Scientist: The target is a bacterial DUF695 domain-containing protein: MNDDVMRTGWATATSRNATNGRVTIFRYIKDFDENFDRLDYPIRVIIVWEYDSETGMPAIDMRERMDATEDALSLVVEEDGFAILALVSTGENLREWTYYVASETEFMTRLNQALAGRPKLPVSIHICEDAQWAMYEEFKRNFRE

The starting design is a 63-residue minibinder: LKLDVPVDEDQLERAIAQFLREGSKGWERVYFPLDDDSGVWNYIVVKFRQEGDTVFIKARYAN

Predicted structure:
Amino acid sequence: MNDDVMRTGWATATSRNATNGRVTIFRYIKDFDENFDRLDYPIRVIIVWEYDSETGMPAIDMRERMDATEDALSLVVEEDGFAILALVSTGENLREWTYYVASETEFMTRLNQALAGRPKLPVSIHICEDAQWAMYEEFKRNFRE
Amino acid sequence: LKLDVPVDEDQLERAIAQFLREGSKGWERVYFPLDDDSGVWNYIVVKFRQEGDTVFIKARYAN
Repeated sequence: MNDDVMRTGWATATSRNATNGRVTIFRYIKDFDENFDRLDYPIRVIIVWEYDSETGMPAIDMRERMDATEDALSLVVEEDGFAILALVSTGENLREWTYYVASETEFMTRLNQALAGRPKLPVSIHICEDAQWAMYEEFKRNFRE
Repeated sequence: LKLDVPVDEDQLERAIAQFLREGSKGWERVYFPLDDDSGVWNYIVVKFRQEGDTVFIKARYAN
């Protein structure tokens, strides 16, 4: 599999909360490989990391931990095309990774493998079926206009 | 709300809020890692389901 192709098709977007002016920054896949079939990935997984910040954005050392965690996760979770990281958001005291994966059980196995021996992280893992990729499509719709 | 297993109340409230905000299309499961000193990640899993105006919630330990 070519992880660089998937990553080179990424884009960024920004939203601002109208009530408090706080910003959320998104990284997301904009362009998929022409042979990519979303129907192979019907399970949506969101890993949520809640952090403390007066501005809503993580401090540099926290961001470095998040990036290291992302690298460790993606190495194991995305291996052999089992899953794809589709959307990453940061802001308002939340870092969220949205993966679309082939199976819940195998995802949890890979997650535990990727994080084994590392300090426990303040995350929660939210899983539901989203075979039509409705969340991802709604996100993209909000940033096309 | 009372569950059979210990779940951090703030984490649970945020998970419920997120579930309601997204308008669930069936069961959603949320895994909360246990704070223990084992070398493996163990979890409490909470399942949510909305039927009309009612949200059903079940929690259990998971390996």

Where do they meet?

Colleague: The binder's first strand pairs with the target strand running from V123 to C128. The binder's first helix faces target R44 and E50, a loop lies by target K120, and its second strand meets the target helix bearing M108 and N112. All structures and outcomes here are computed, not measured, and reflect how a prediction rates each variant's interface.

Scientist: Does binding rise after Y31I?

Colleague: No, predicted binding falls steeply. In the binder's first strand, Y31 rests against target M108, I125 and I127 and hydrogen-bonds to E104. With isoleucine, the binder cannot be placed reliably. The branched side chain probably replaces neither the ring's breadth nor its hydroxyl.

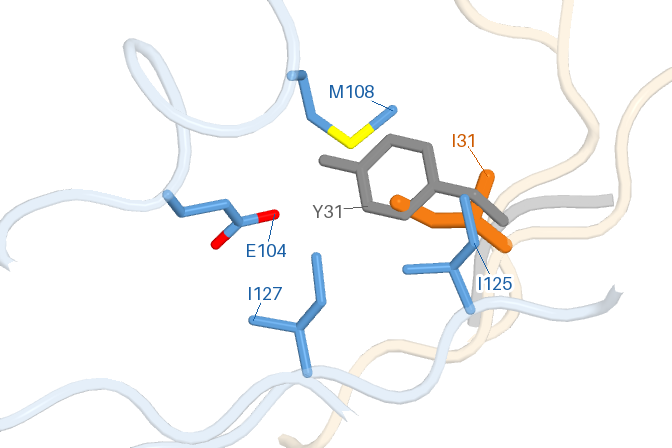
Y31I beside target E104, M108, I125 and I127, with the old side chain gray, the new one orange and target residues blue. Only one of the repeated predictions is pictured each time, with dashes for its possible hydrogen bonds; only those that persist from model to model count as bonds in the text.

Scientist: Is the A15E/S38A version a better binder than the start?

Colleague: No, it is predicted to be poorer. Binder E15, in the helix, gains a hydrogen bond to target H126, but loop position 38 stops brushing target K120, and binder E22 loses its salt bridge to target R44. The losses may outweigh the gain, though neither change can be blamed alone.

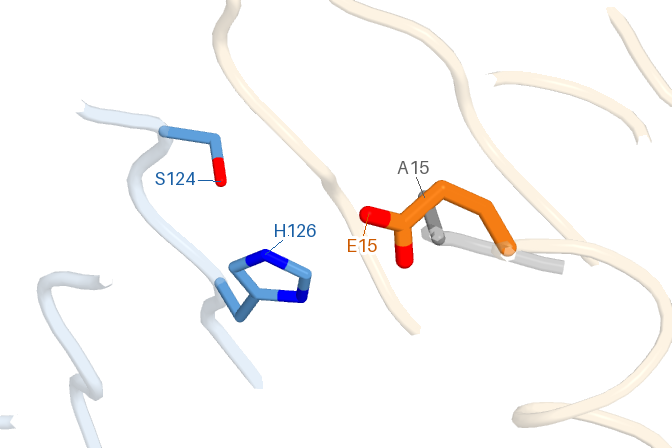
A15E near target S124 and H126.

Scientist: Suppose E28S were introduced. What would happen to binding?

Colleague: Little change is predicted. Binder E28, in the first strand, hydrogen-bonds to target H126 and leans on C128, whereas serine only grazes target I127 and C128. The glutamate's contacts seem dispensable.

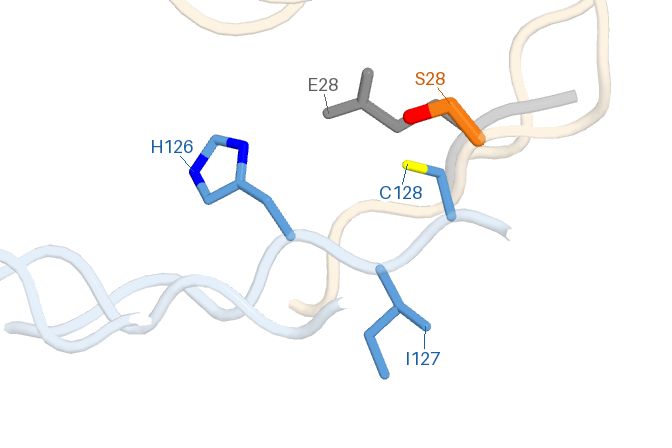
E28S beside target H126, I127 and C128.

Scientist: Does R14L strengthen or weaken the complex?

Colleague: Neither, in the prediction. This binder helix position trades a salt bridge with target E50 for nonpolar contact with target L94, perhaps an even exchange. The starting design remains the incumbent, our best so far.

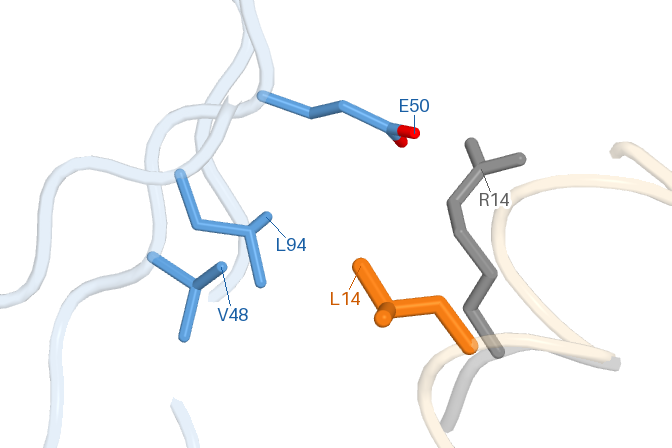
R14L near target V48, E50 and L94.

Scientist: Would V30Y help or hurt the interaction?

Colleague: It is predicted to hurt badly. Binder V30 sits in the pairing strand against target H126, and the tyrosine variant has no dependable bound arrangement. A large ring may not fit where the compact, strand-favoring valine does.

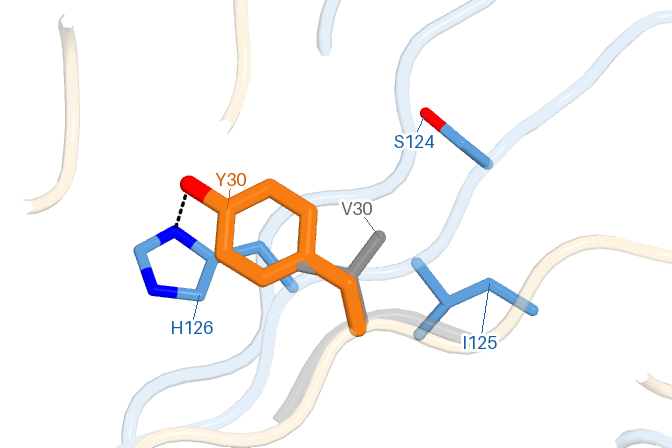
V30Y beside target S124, I125 and H126.

Scientist: Would R29S hurt the binder's grip?

Colleague: No, the modelled grip improves, and this variant becomes the incumbent. In the binder's first strand, a salt bridge to target E104 becomes a hydrogen bond, while the backbone bond to target I127 stays. Serine may reach the same partner with less flexible side chain to immobilize.

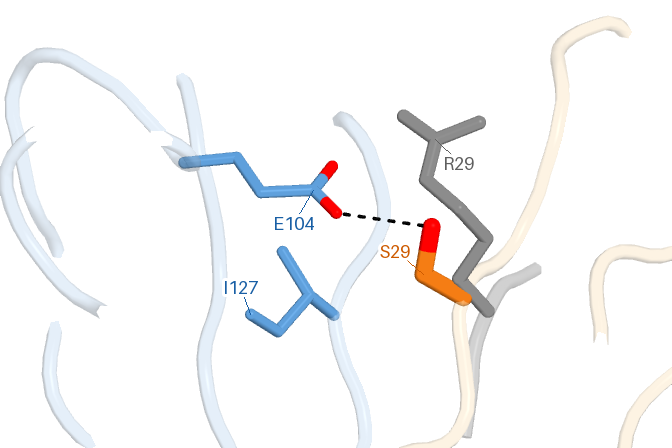
R29S beside target E104 and I127.

Scientist: Does binding rise when Y31M/Y43L is added?

Colleague: No, it is expected to fall sharply. Both binder tyrosines lie against target M108, with Y31 hydrogen-bonding to target E104 and second-strand Y43 to target N112. Without them, no trustworthy placement emerges. Losing rings and hydroxyls is a plausible cause, but this trial cannot separate the two changes.

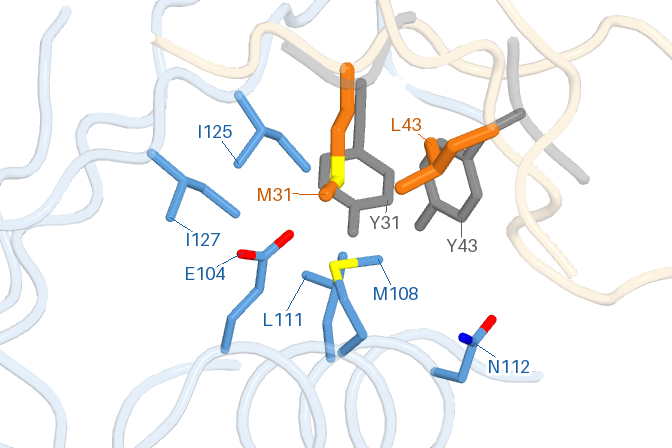
Y31M/Y43L among target E104, M108, L111, N112, I125 and I127.

Scientist: Is the L34D/Y43F version better than the incumbent?

Colleague: No, it is a poorer binder by prediction. In the binder's loop, D34 gains a salt bridge to target K120 while D36 loses its own, suggesting competition for one lysine. Binder F43 contacts target M108, L111 and I125 but lacks the hydrogen bond to N112. Either change could be responsible, despite extra contacts from binder W41.

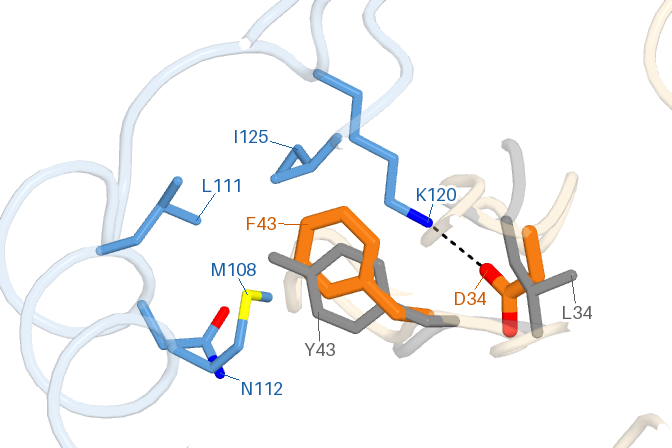
L34D/Y43F with target M108, L111, N112, K120 and I125.

Scientist: Suppose P33F/S38N were introduced. What then?

Colleague: Modelled binding weakens. Binder F33, in the first strand, keeps proline's contact with target V123 and also reaches K120. However, binder D36 and V40 lose their bonds to that lysine, N38 finds no lasting partner, and Y31 loses its packing against target I125. The ring may crowd its neighbors, though its effect is not isolated.

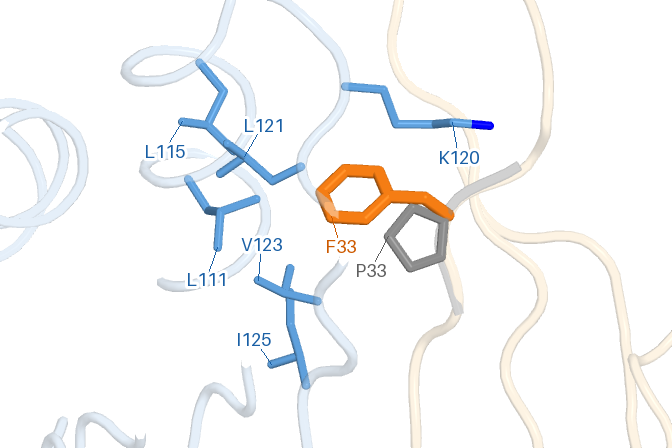
P33F among target L115, K120, L121, V123 and I125.

Scientist: Does Q18R strengthen or weaken the complex?

Colleague: It strengthens the predicted complex and joins R29S in the incumbent. Binder Q18, in the helix, has no consistent partner. Arginine forms a salt bridge with target E96 and lies against H126, so its length and positive charge probably suit that spot.

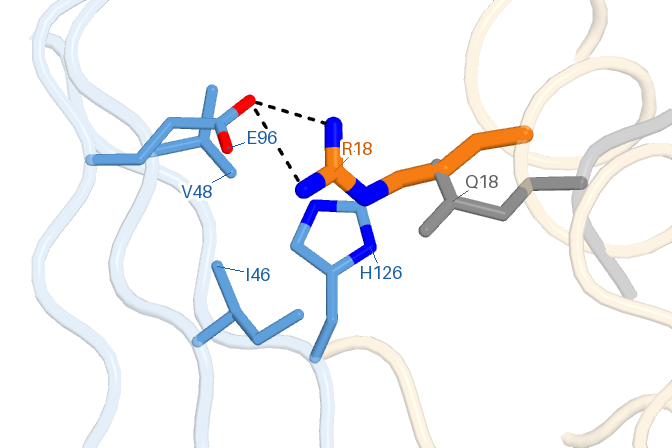
Q18R near target I46, V48, E96 and H126.

Scientist: Would E22N help or hurt?

Colleague: Neither, really, by prediction, so it is not kept. The binder helix's salt bridge to target R44 dwindles to a glancing contact, suggesting that this bridge is not essential.

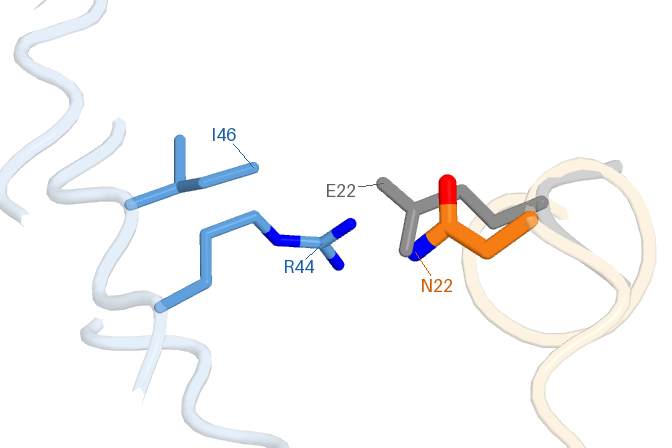
E22N near target R44 and I46.

Scientist: Would E22K/D36L hurt the binder's grip?

Colleague: Yes, computed binding weakens. Salt bridges to target R44 and K120 vanish, as does the backbone bond from binder G39 to target G117. Binder K22 merely skims target M135, and L36 has no stable contact. Repulsion from target R44 or a loosened binder loop could each contribute.

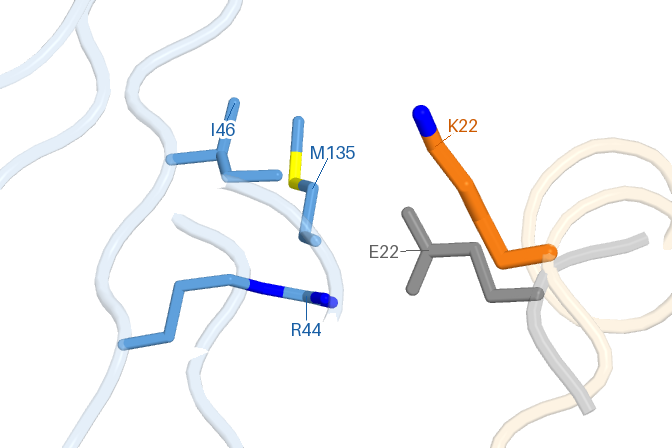
E22K near target R44, I46 and M135.

Scientist: Does binding rise after R18M?

Colleague: No, it falls in the prediction. Methionine on the binder's helix nestles against target I46 and H126 but cannot form the salt bridge to E96. Arginine outperforms both glutamine and methionine, which points to its charge.

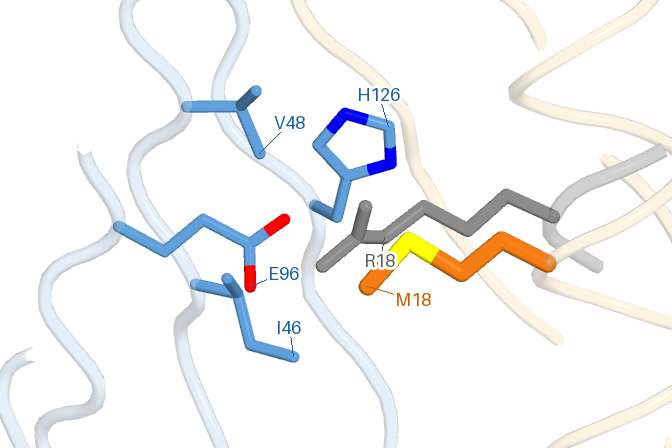
R18M near target I46, V48, E96 and H126.

Scientist: Is the S29Q version a better binder than the incumbent?

Colleague: No, it is predicted to be far poorer. Glutamine keeps the hydrogen bond to target E104 and the backbone pairing with I127, so the contacts do not explain the drop. Since serine also beats arginine, small size may matter here.

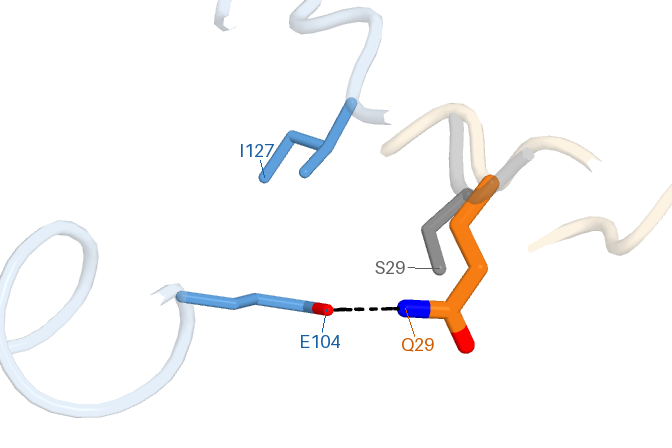
S29Q beside target E104 and I127.

Scientist: Suppose the binder carried F32S. How would it fare?

Colleague: Binding is expected to weaken. Binder F32, in the pairing strand, covers target S124, while serine makes no persistent contact. Binder R14 also loses packing against target E50. The ring probably supplies surface that serine cannot.

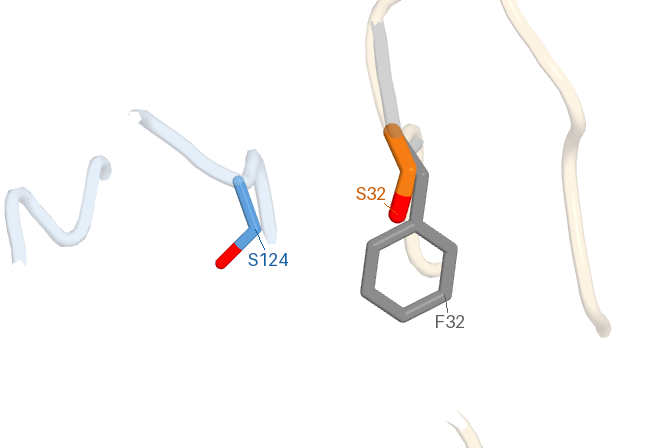
F32S beside target S124.

Scientist: Does S24I/G39P strengthen or weaken the complex?

Colleague: It strengthens the modelled complex, and both loop changes enter the incumbent. Binder I24 settles against target C128, which serine only brushes. Binder P39 retains glycine's backbone bond to target G117. Binder D36 and S38 gain backbone bonds to target K120 as V40 loses its own, and binder R18 leaves target H126. Added nonpolar contact and a stiffer loop might both help, but their shares are unknown.

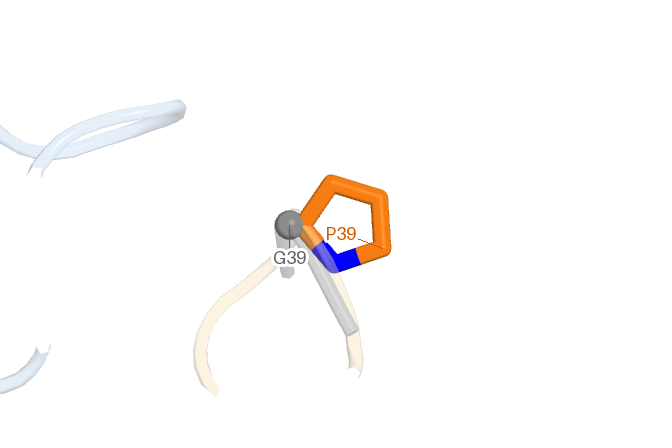
G39P, with no target residue close enough to draw.

Scientist: Would N63I help or hurt the interaction?

Colleague: Neither is predicted, so the incumbent stands. The binder's terminal asparagine hardly reaches target N112, and isoleucine holds no regular contact. There seems little to lose there.

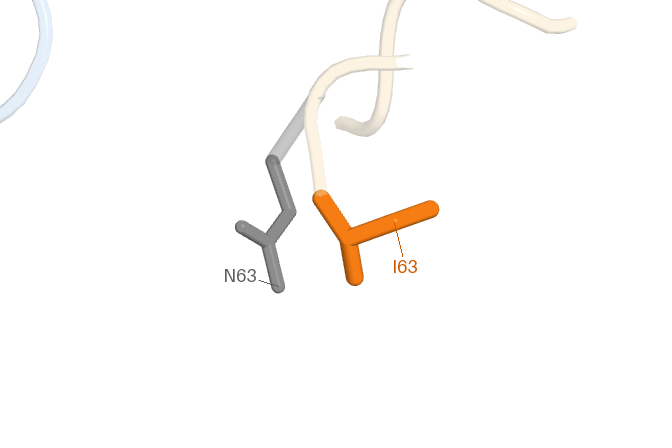
N63I, with no target residue near enough to show.

Scientist: Would S38W/V40W hurt the binder's grip?

Colleague: No, predicted binding holds steady, and the pair is not kept. In the binder's loop, position 38 retains its backbone bond to target K120, and position 40 still only grazes that lysine. The large rings apparently find nothing more to cover.

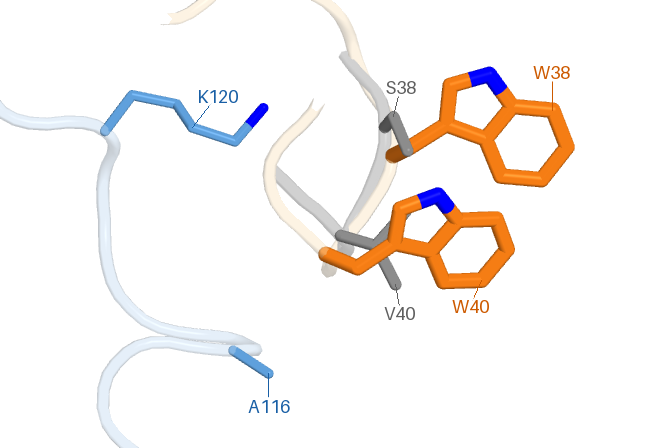
S38W/V40W near target A116 and K120.

Scientist: Which design comes out best overall?

Colleague: The one carrying Q18R/S24I/R29S/G39P, which is predicted to bind far better than the start and has a confidently modelled interface: LKLDVPVDEDQLERAIARFLREGIKGWESVYFPLDDDSPVWNYIVVKFRQEGDTVFIKARYAN

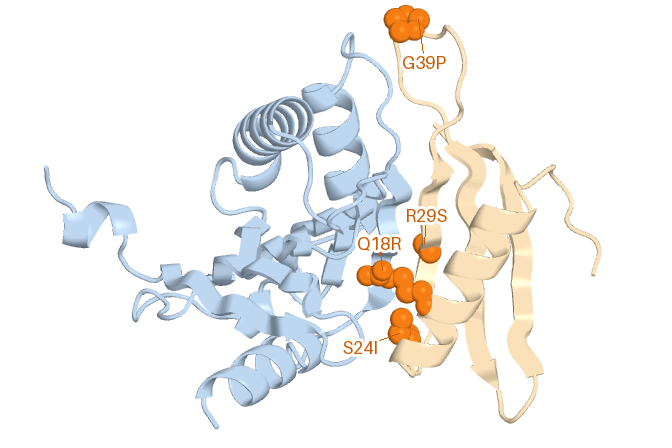
The whole final complex, with the target pale blue, the binder pale orange and side chains that differ from the start as orange spheres.

Scientist: What does this target want from a binder?

Colleague: The predictions favor a strand whose backbone pairs with target I125 and I127. Along that binder strand, they prefer small, polar S29 facing target E104, compact V30 against target H126, and aromatic Y31 and F32. Binder Y31 and Y43 offer rings and hydroxyls to the target helix, while binder W41 lies against target L115 and L121.

Around that core, they favor positive charge at binder position 18 for target E96, and nonpolar I24 together with P39, in a design whose loop holds target K120 through backbone bonds and acidic D36. Binder positions 14, 22, 28, 38, 40 and 63 tolerate at least some changes.

They disfavor long side chains at binder position 29, a bulky ring at 30, losing the rings at 31 or 32, and combinations that break the salt bridge between binder D36 and target K120.